Scientist: The target is a CoA-binding domain-containing protein.

Target sequence: MENEEEVIKEVLLKYKNIATVGFSKDPSKAAFQVPKFLMDHGYNVIPVNPSASEILGKKSYPSILDVPDKVEIVEIFRPSNEVPKIVDQVLERVKKVGDVKVIWMQEGIRNDEAAEKARKAGLVVIQDRCMYKEYMKKIFNVNNPPPVSSLKNS

Starting minibinder: DWYDEFYGSVSPEAQRRIDAIFARLRAAGNREGERFFRRQLRGLYEARGYLSRRQRLRALDNVLRLMEEQ

Predicted complex (target, then binder):
Amino acid sequence: MENEEEVIKEVLLKYKNIATVGFSKDPSKAAFQVPKFLMDHGYNVIPVNPSASEILGKKSYPSILDVPDKVEIVEIFRPSNEVPKIVDQVLERVKKVGDVKVIWMQEGIRNDEAAEKARKAGLVVIQDRCMYKEYMKKIFNVNNPPPVSSLKNS
Amino acid sequence: DWYDEFYGSVSPEAQRRIDAIFARLRAAGNREGERFFRRQLRGLYEARGYLSRRQRLRALDNVLRLMEEQ
């Protein structure tokens, strides 16, 4: 049985292409600030938000199925009850394209039934973890990172 | 260029470690690893905005160690 902390570290080191479902247009929200942090730290982040045409200079797509770019990590910033629909779309993409390897539910987001379905299909599933905090801890060796809201948004 | 500024800002020892990592990746033909390492260094450069110098030195050492283990 793999140590989850080691899995998280390996995911952050191995994969660089992220689609963020629920990428917010509102700069005051974690759903804006965390994916912006990832963009600023070398990750290729594609917004998935049907309510936006563009976020941070990147085209936004209505669903994960519409993203033409390579996607390795699907970062989810949507309420837990919406996760099953998103997972079903990811699994359809896995069958069609085969590029997605990880589903990452952000802090406060958990759906054990959807997670189990994704794991049975061979995906790594991380739940209730902030990608910003984990990057700071695992990659930068900063154990008590400041809130993402305290970082400059330039 | 961010890379020249970053590279010039780190110690000679860190420069040697960075060069050795790139040399190894290039010798292996590992273009994906090379791009990834460059992106990690870009992230460290961007950290000037929110980490202290001490935190950035520790982060640099950890990034280099992780890459040396690969």

The structures and binding effects here are all model predictions, and experiments might show something different.

The first substitution is arginine 58 to leucine, in the binder's helix 4, where the arginine hydrogen-bonds to the backbone of target Asn141. What happens?

Colleague: Computed binding is about level with the starting design, which remains the reference, the best design so far. Leu58 only grazes target Phe140, while binder Glu32 gains a hydrogen bond to target Asn17. Either the arginine's bond contributes little, or the new one may offset its loss.

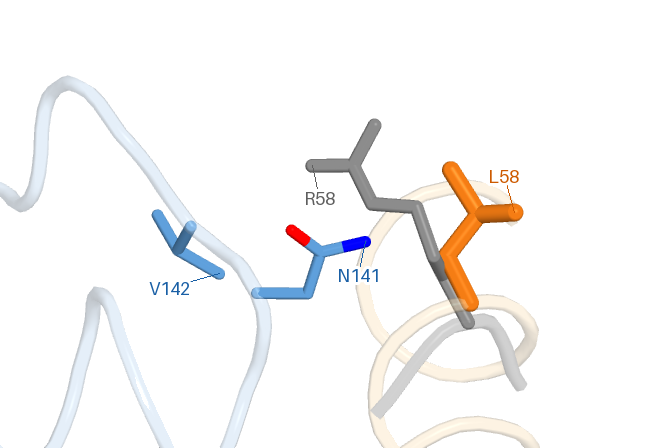
Arginine 58 to leucine, with the old side chain in gray, the new one in orange, and target Asn141 and Val142 in blue. Each close-up shows one of several predicted models, with close polar atoms joined by dashes; some don't hold up in repeat predictions, and the text doesn't count them.

Scientist: In helix 3, binder Gly43 makes light contact with target His41 and Phe140. What does glycine 43 to glutamine do?

Colleague: The modelled interface deteriorates sharply, and the binder has no reliable placement on the target. Glycine has only a hydrogen for a side chain, so it may let the helix approach more closely than glutamine allows.

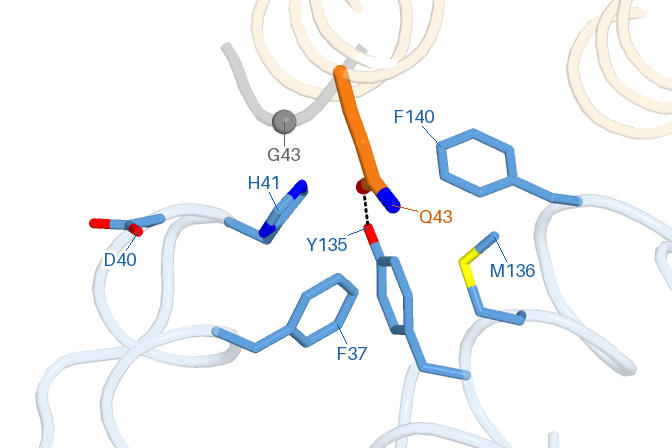
Glycine 43 to glutamine, shown with target residues including His41, Tyr135 and Phe140.

Scientist: How about leucine 57 to alanine? That binder residue is in helix 4 and makes no consistent contact with the target.

Colleague: The score is essentially unchanged, so the reference stays. Ala57 has no lasting contact either, which suggests that this side chain matters little to the interface.

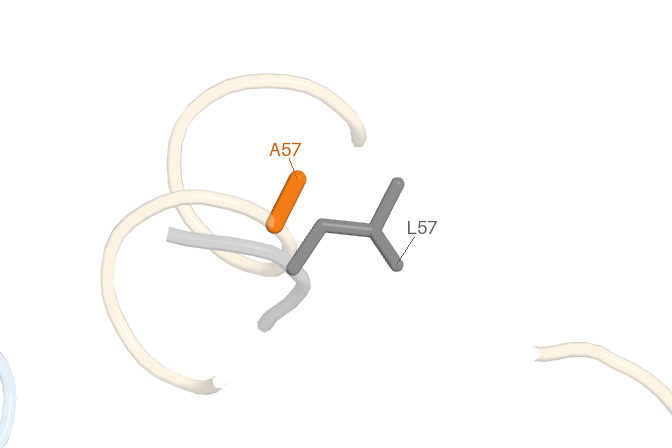
Leucine 57 to alanine, with no target residue near enough to be drawn.

Scientist: Back at the binder glycine that brushes target His41 and Phe140, what comes of glycine 43 to histidine?

Colleague: Computed binding goes down steeply, and no dependable bound arrangement emerges. As with glutamine, the likely difficulty is space, here for a rigid ring.

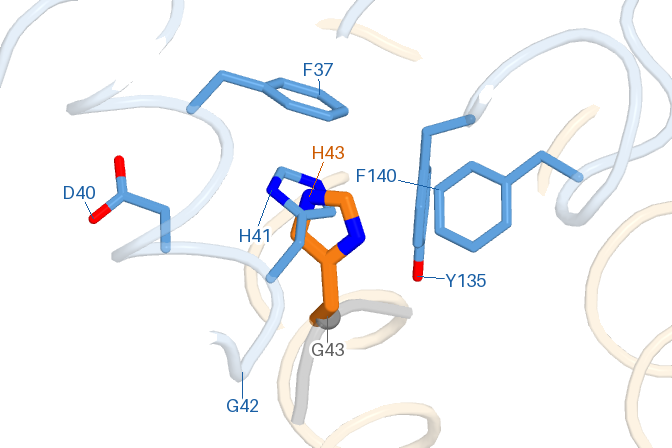
Glycine 43 to histidine, overlaid on the reference's pose near target Asp40, His41 and Phe140.

Scientist: Binder Asn62, in helix 4, hydrogen-bonds to the backbone of target Lys138 and Ile139 and rests against Asn141. How does asparagine 62 to aspartate fare?

Colleague: It is far inferior by the score, and the binder cannot be placed with confidence. Aspartate has nearly the same shape, but it is negatively charged and lacks the amide group that donates hydrogen bonds. If the asparagine's partners are backbone carbonyl oxygens, as seems likely, aspartate would repel them.

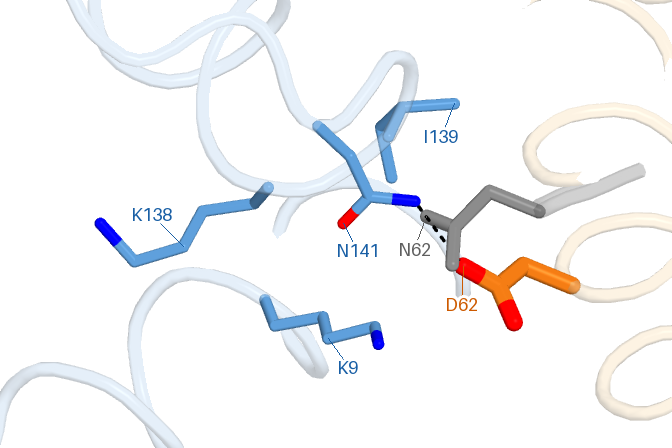
Asparagine 62 to aspartate, beside target Lys9, Lys138, Ile139 and Asn141.

Scientist: And asparagine 62 to tyrosine, replacing that same link to the target backbone?

Colleague: The modelled interface deteriorates greatly. Tyr62 hydrogen-bonds to target Lys9 and lies against Ile139 and Asn141, but the asparagine's backbone bonds are gone, as is the bond from binder Arg58 to target Asn141. Both variants at this position suggest that a compact amide reaching the backbone is hard to replace.

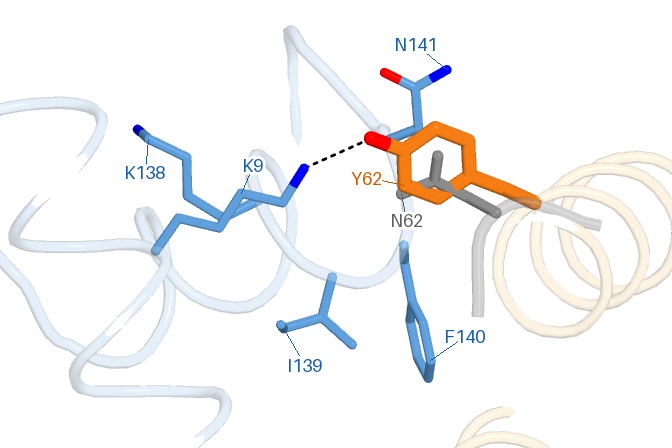
Asparagine 62 to tyrosine, with target Lys9 and the stretch from Lys138 to Asn141.

Scientist: Binder Leu51 sits in a loop, against target Met136 and Val142. What is the effect of leucine 51 to phenylalanine?

Colleague: Computed binding goes down a long way. Phe51 keeps both partners and also reaches target Pro146, so the contacts alone do not explain the drop. Perhaps the broad, flat ring fits this nonpolar patch less comfortably than leucine does.

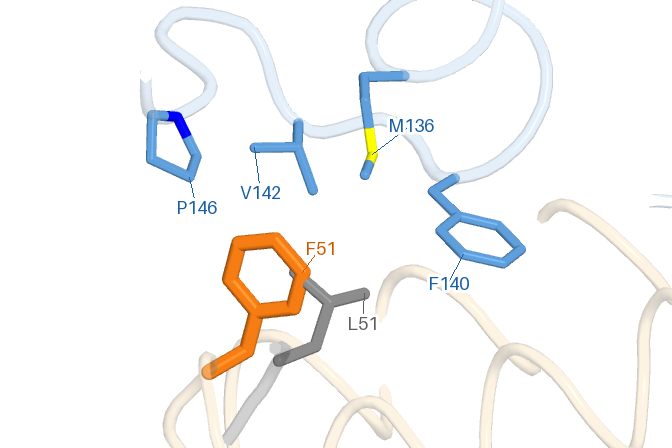
Leucine 51 to phenylalanine, among target Met136, Phe140, Val142 and Pro146.

Scientist: At the binder's C-terminus, Gln70 just brushes target Leu13. What about glutamine 70 to arginine?

Colleague: The variant roughly ties with the reference by the score and is not carried forward. Arg70 forms a salt bridge with target Glu10 and leans on Leu13. A charge pair at a chain end may bring little net gain, because water competes for both charges and a mobile residue has to be held still.

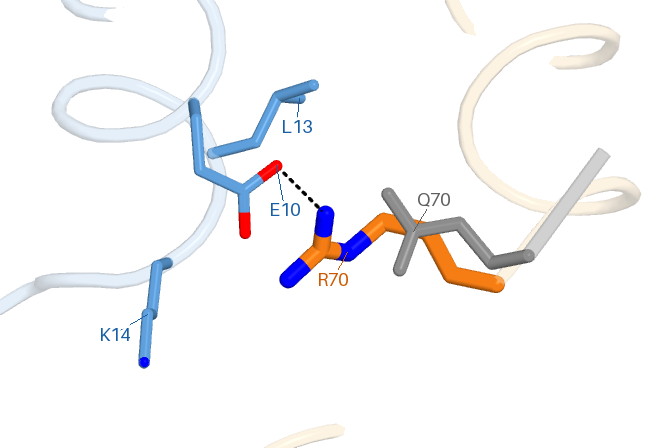
Glutamine 70 to arginine, near target Glu10, Leu13 and Lys14.

Scientist: Binder Leu66, in helix 4, nestles against target Leu13 and Ile139. How does leucine 66 to glutamine compare?

Colleague: It is much inferior by the score. Gln66 still meets both residues, adds contact with target Lys9 and hydrogen-bonds to the backbone of Lys138. That bond probably fails to repay the cost of moving a polar amide out of water and between hydrophobic side chains.

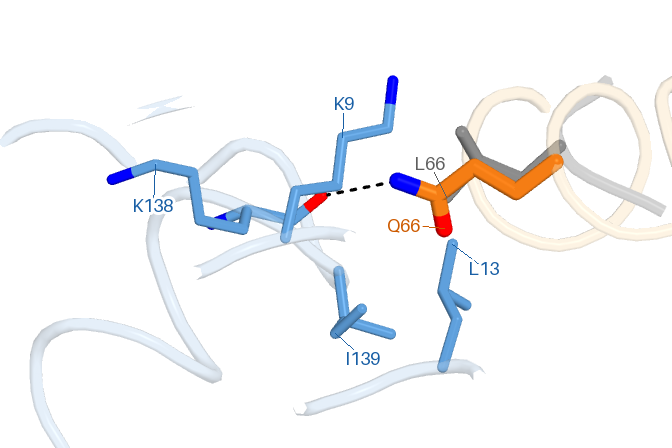
Leucine 66 to glutamine, alongside target Lys9, Leu13, Lys138 and Ile139.

Scientist: What happens with glycine 43 to valine, where the binder skims target His41 and Phe140?

Colleague: Computed binding goes down, though less than with glutamine or histidine. Val43 presses against both target residues, and binder Arg39 gains a hydrogen bond to the backbone of target Asp40. However, binder Tyr50 and Leu51 both lose contact with target Met136. The added bulk may shift the binder enough to loosen the neighboring loop's packing.

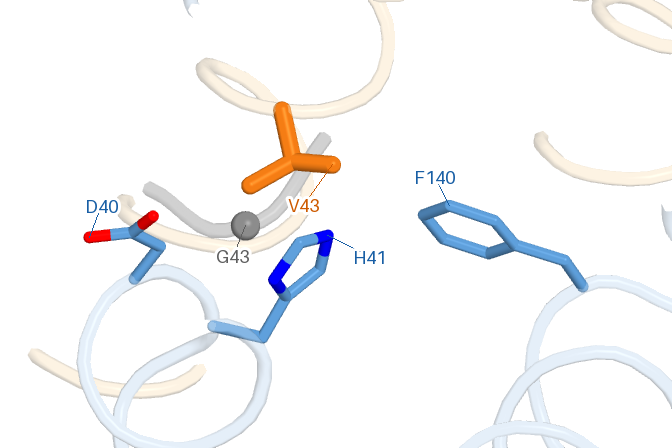
Glycine 43 to valine, next to target Asp40, His41 and Phe140.

Scientist: And glycine 43 to leucine, at that same point of light contact?

Colleague: The modelled interface deteriorates severely. Leu43 lies against target Asp40 and His41 without engaging Phe140, and binder Leu66 picks up contact with target Lys9. Since polar and nonpolar replacements all fall short of glycine, size looks like the common problem.

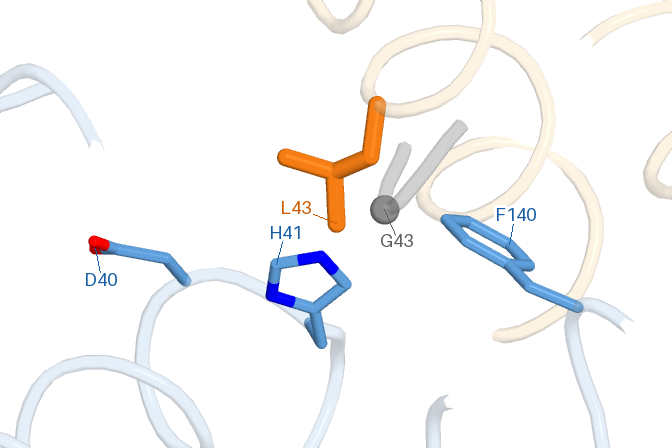
Leucine in place of binder Gly43, shown with target Asp40, His41 and Phe140.

Scientist: Binder Gln40, in helix 3, both touches and hydrogen-bonds to target Tyr135. What does glutamine 40 to alanine do?

Colleague: It is superior by the score and becomes the reference, so Ala40 is carried forward. The alanine has only faint contact with target Tyr135 and Phe140, but its neighbors do more. Binder Phe36 now settles against target Tyr135, binder Glu32 hydrogen-bonds to target Asn17, and binder Arg39 meets target Asp40. Binder Leu51 does lose contact with target Met136. Removing the glutamine may make room for aromatic packing that is worth more than its hydrogen bond.

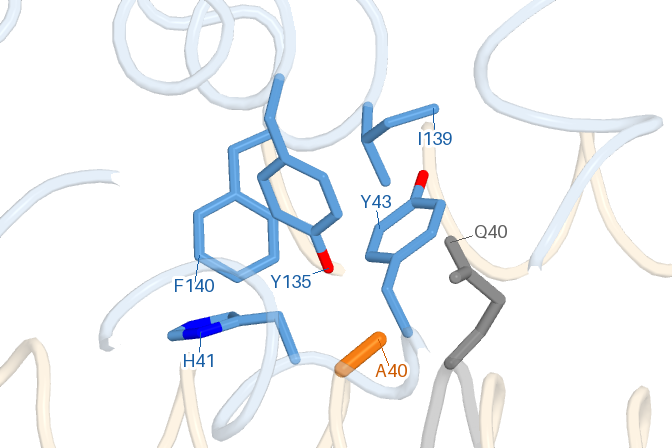
Glutamine 40 to alanine, with target residues including Tyr43, Tyr135 and Phe140.

Scientist: In this new reference, binder Leu66 still lies against target Leu13 and Ile139. What follows from leucine 66 to glycine?

Colleague: Computed binding goes down sharply, with no trustworthy pose for the complex. Glycine removes the hydrophobic side chain and tends to destabilize helices, and either effect could contribute.

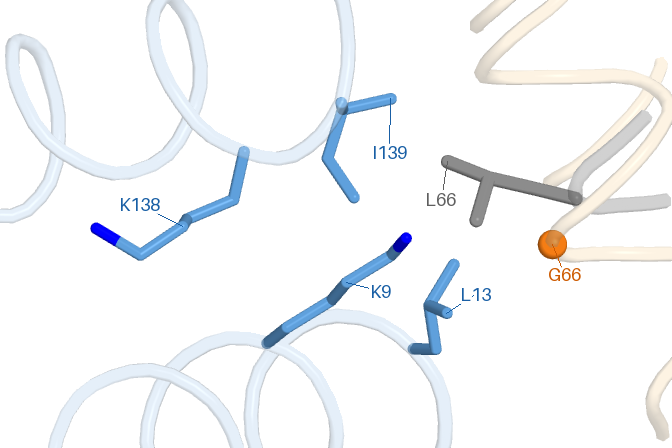
Leucine 66 to glycine, near target Lys9, Leu13, Lys138 and Ile139.

Scientist: What about leucine 66 to methionine, against those same target residues?

Colleague: That variant is far inferior by the score. Met66 keeps contact with target Leu13 and Ile139 and adds Lys9, so the contacts offer no clear explanation. Methionine is hydrophobic but unbranched and more flexible, which hints that leucine's shape matters too.

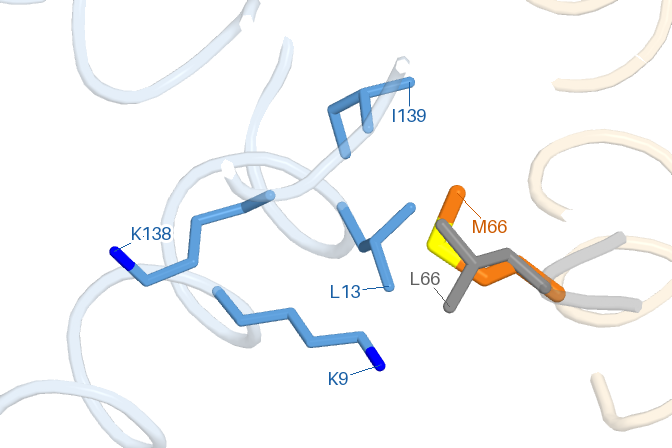
Leucine 66 to methionine, beside target Lys9, Leu13, Lys138 and Ile139.

Scientist: In the binder's loop, Leu51 now rests only on target Val142. How does leucine 51 to alanine turn out?

Colleague: The modelled interface deteriorates drastically, and the binder's position becomes uncertain. Alanine is probably too short to cover the nonpolar patch. Taken with the phenylalanine variant, this points to a preference for a medium-sized aliphatic side chain.

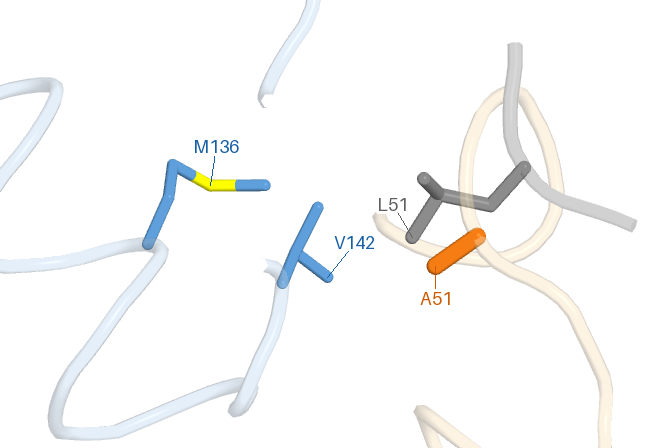
Leucine 51 to alanine, with target Met136 and Val142.

Scientist: What is the result of leucine 66 to tryptophan, at the binder's contact with target Leu13 and Ile139?

Colleague: Computed binding goes down heavily, and no convincing bound pose is found. The large double ring probably cannot fit where leucine does.

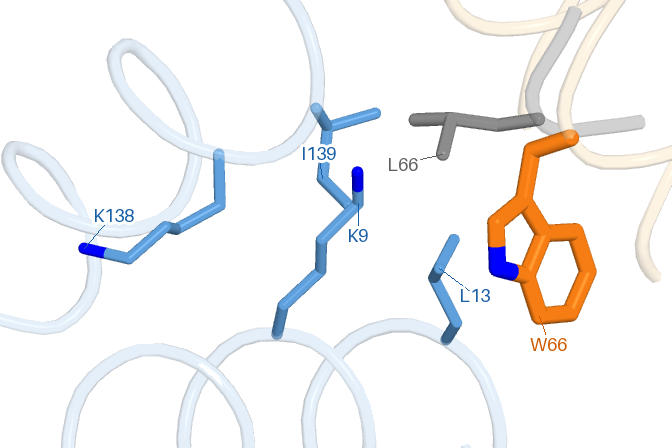
Leucine 66 to tryptophan, among target Lys9, Leu13, Lys138 and Ile139.

Scientist: In the reference, binder Arg39 in helix 3 hydrogen-bonds to the backbone of target Met39 and lies along target Asp40, His41 and Gly42. What does arginine 39 to alanine do?

Colleague: The modelled interface improves, and this variant becomes the reference. Ala39 keeps only the contact with target His41, while binder Leu51 regains its contact with target Met136. The long arginine may cost more to hold in place than its contacts return, whereas alanine favors a helix and may let the binder sit more comfortably.

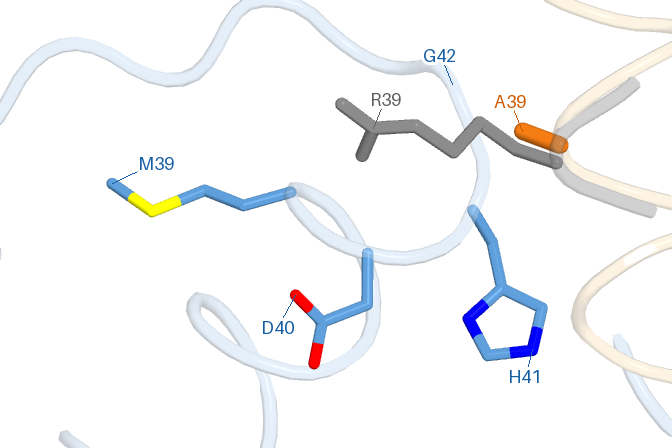
Arginine 39 to alanine, alongside target Met39, Asp40, His41 and Gly42.

Scientist: Which design is best overall?

Colleague: The one that combines glutamine 40 to alanine with arginine 39 to alanine. It is far superior to the start by the score, and its interface is predicted with confidence.

Final sequence: DWYDEFYGSVSPEAQRRIDAIFARLRAAGNREGERFFRAALRGLYEARGYLSRRQRLRALDNVLRLMEEQ

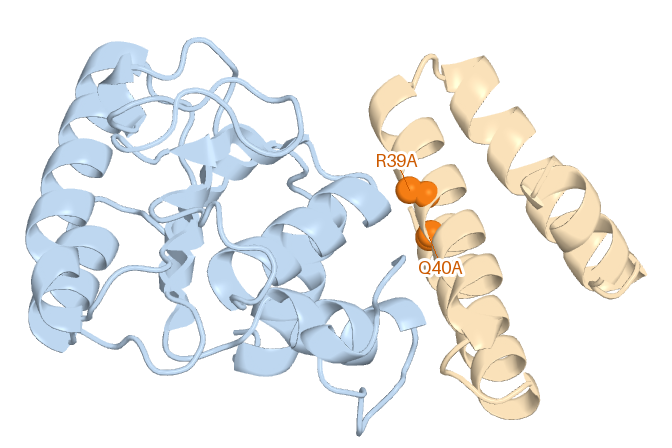
The whole final complex, with the target in pale blue, the binder in pale orange, and the side chains of binder Ala39 and Ala40 as orange spheres.

Scientist: So what does this target want from a binder?

Colleague: The predictions favor a closely fitted hydrophobic surface with a few well-placed hydrogen bonds. Binder position 66 does best as leucine against target Leu13 and Ile139, and position 51 as leucine against target Met136 and Val142. Binder position 62 favors asparagine, whose amide bonds to the backbone of target Lys138 and Ile139.

Around these, binder Leu44, Ala59 and Val63 gather on target Phe140. Binder Phe36 meets target Leu13, Lys16, Tyr43 and Tyr135, binder Tyr50 covers target Met136, Pro146 and Leu151, and binder Glu32 bonds to target Asn17. No variant tests these positions, so their roles are inferred from the modelled structure alone. Binder positions 57, 58 and 70 each tolerate the one substitution tried.

Along the binder's helix 3, the predictions favor small residues, with alanine at 39 and 40 and glycine at 43. They argue against adding bulk at 43, replacing the amide at 62, or changing the size or shape of the leucines at 51 and 66, even when the replacement makes extra contacts.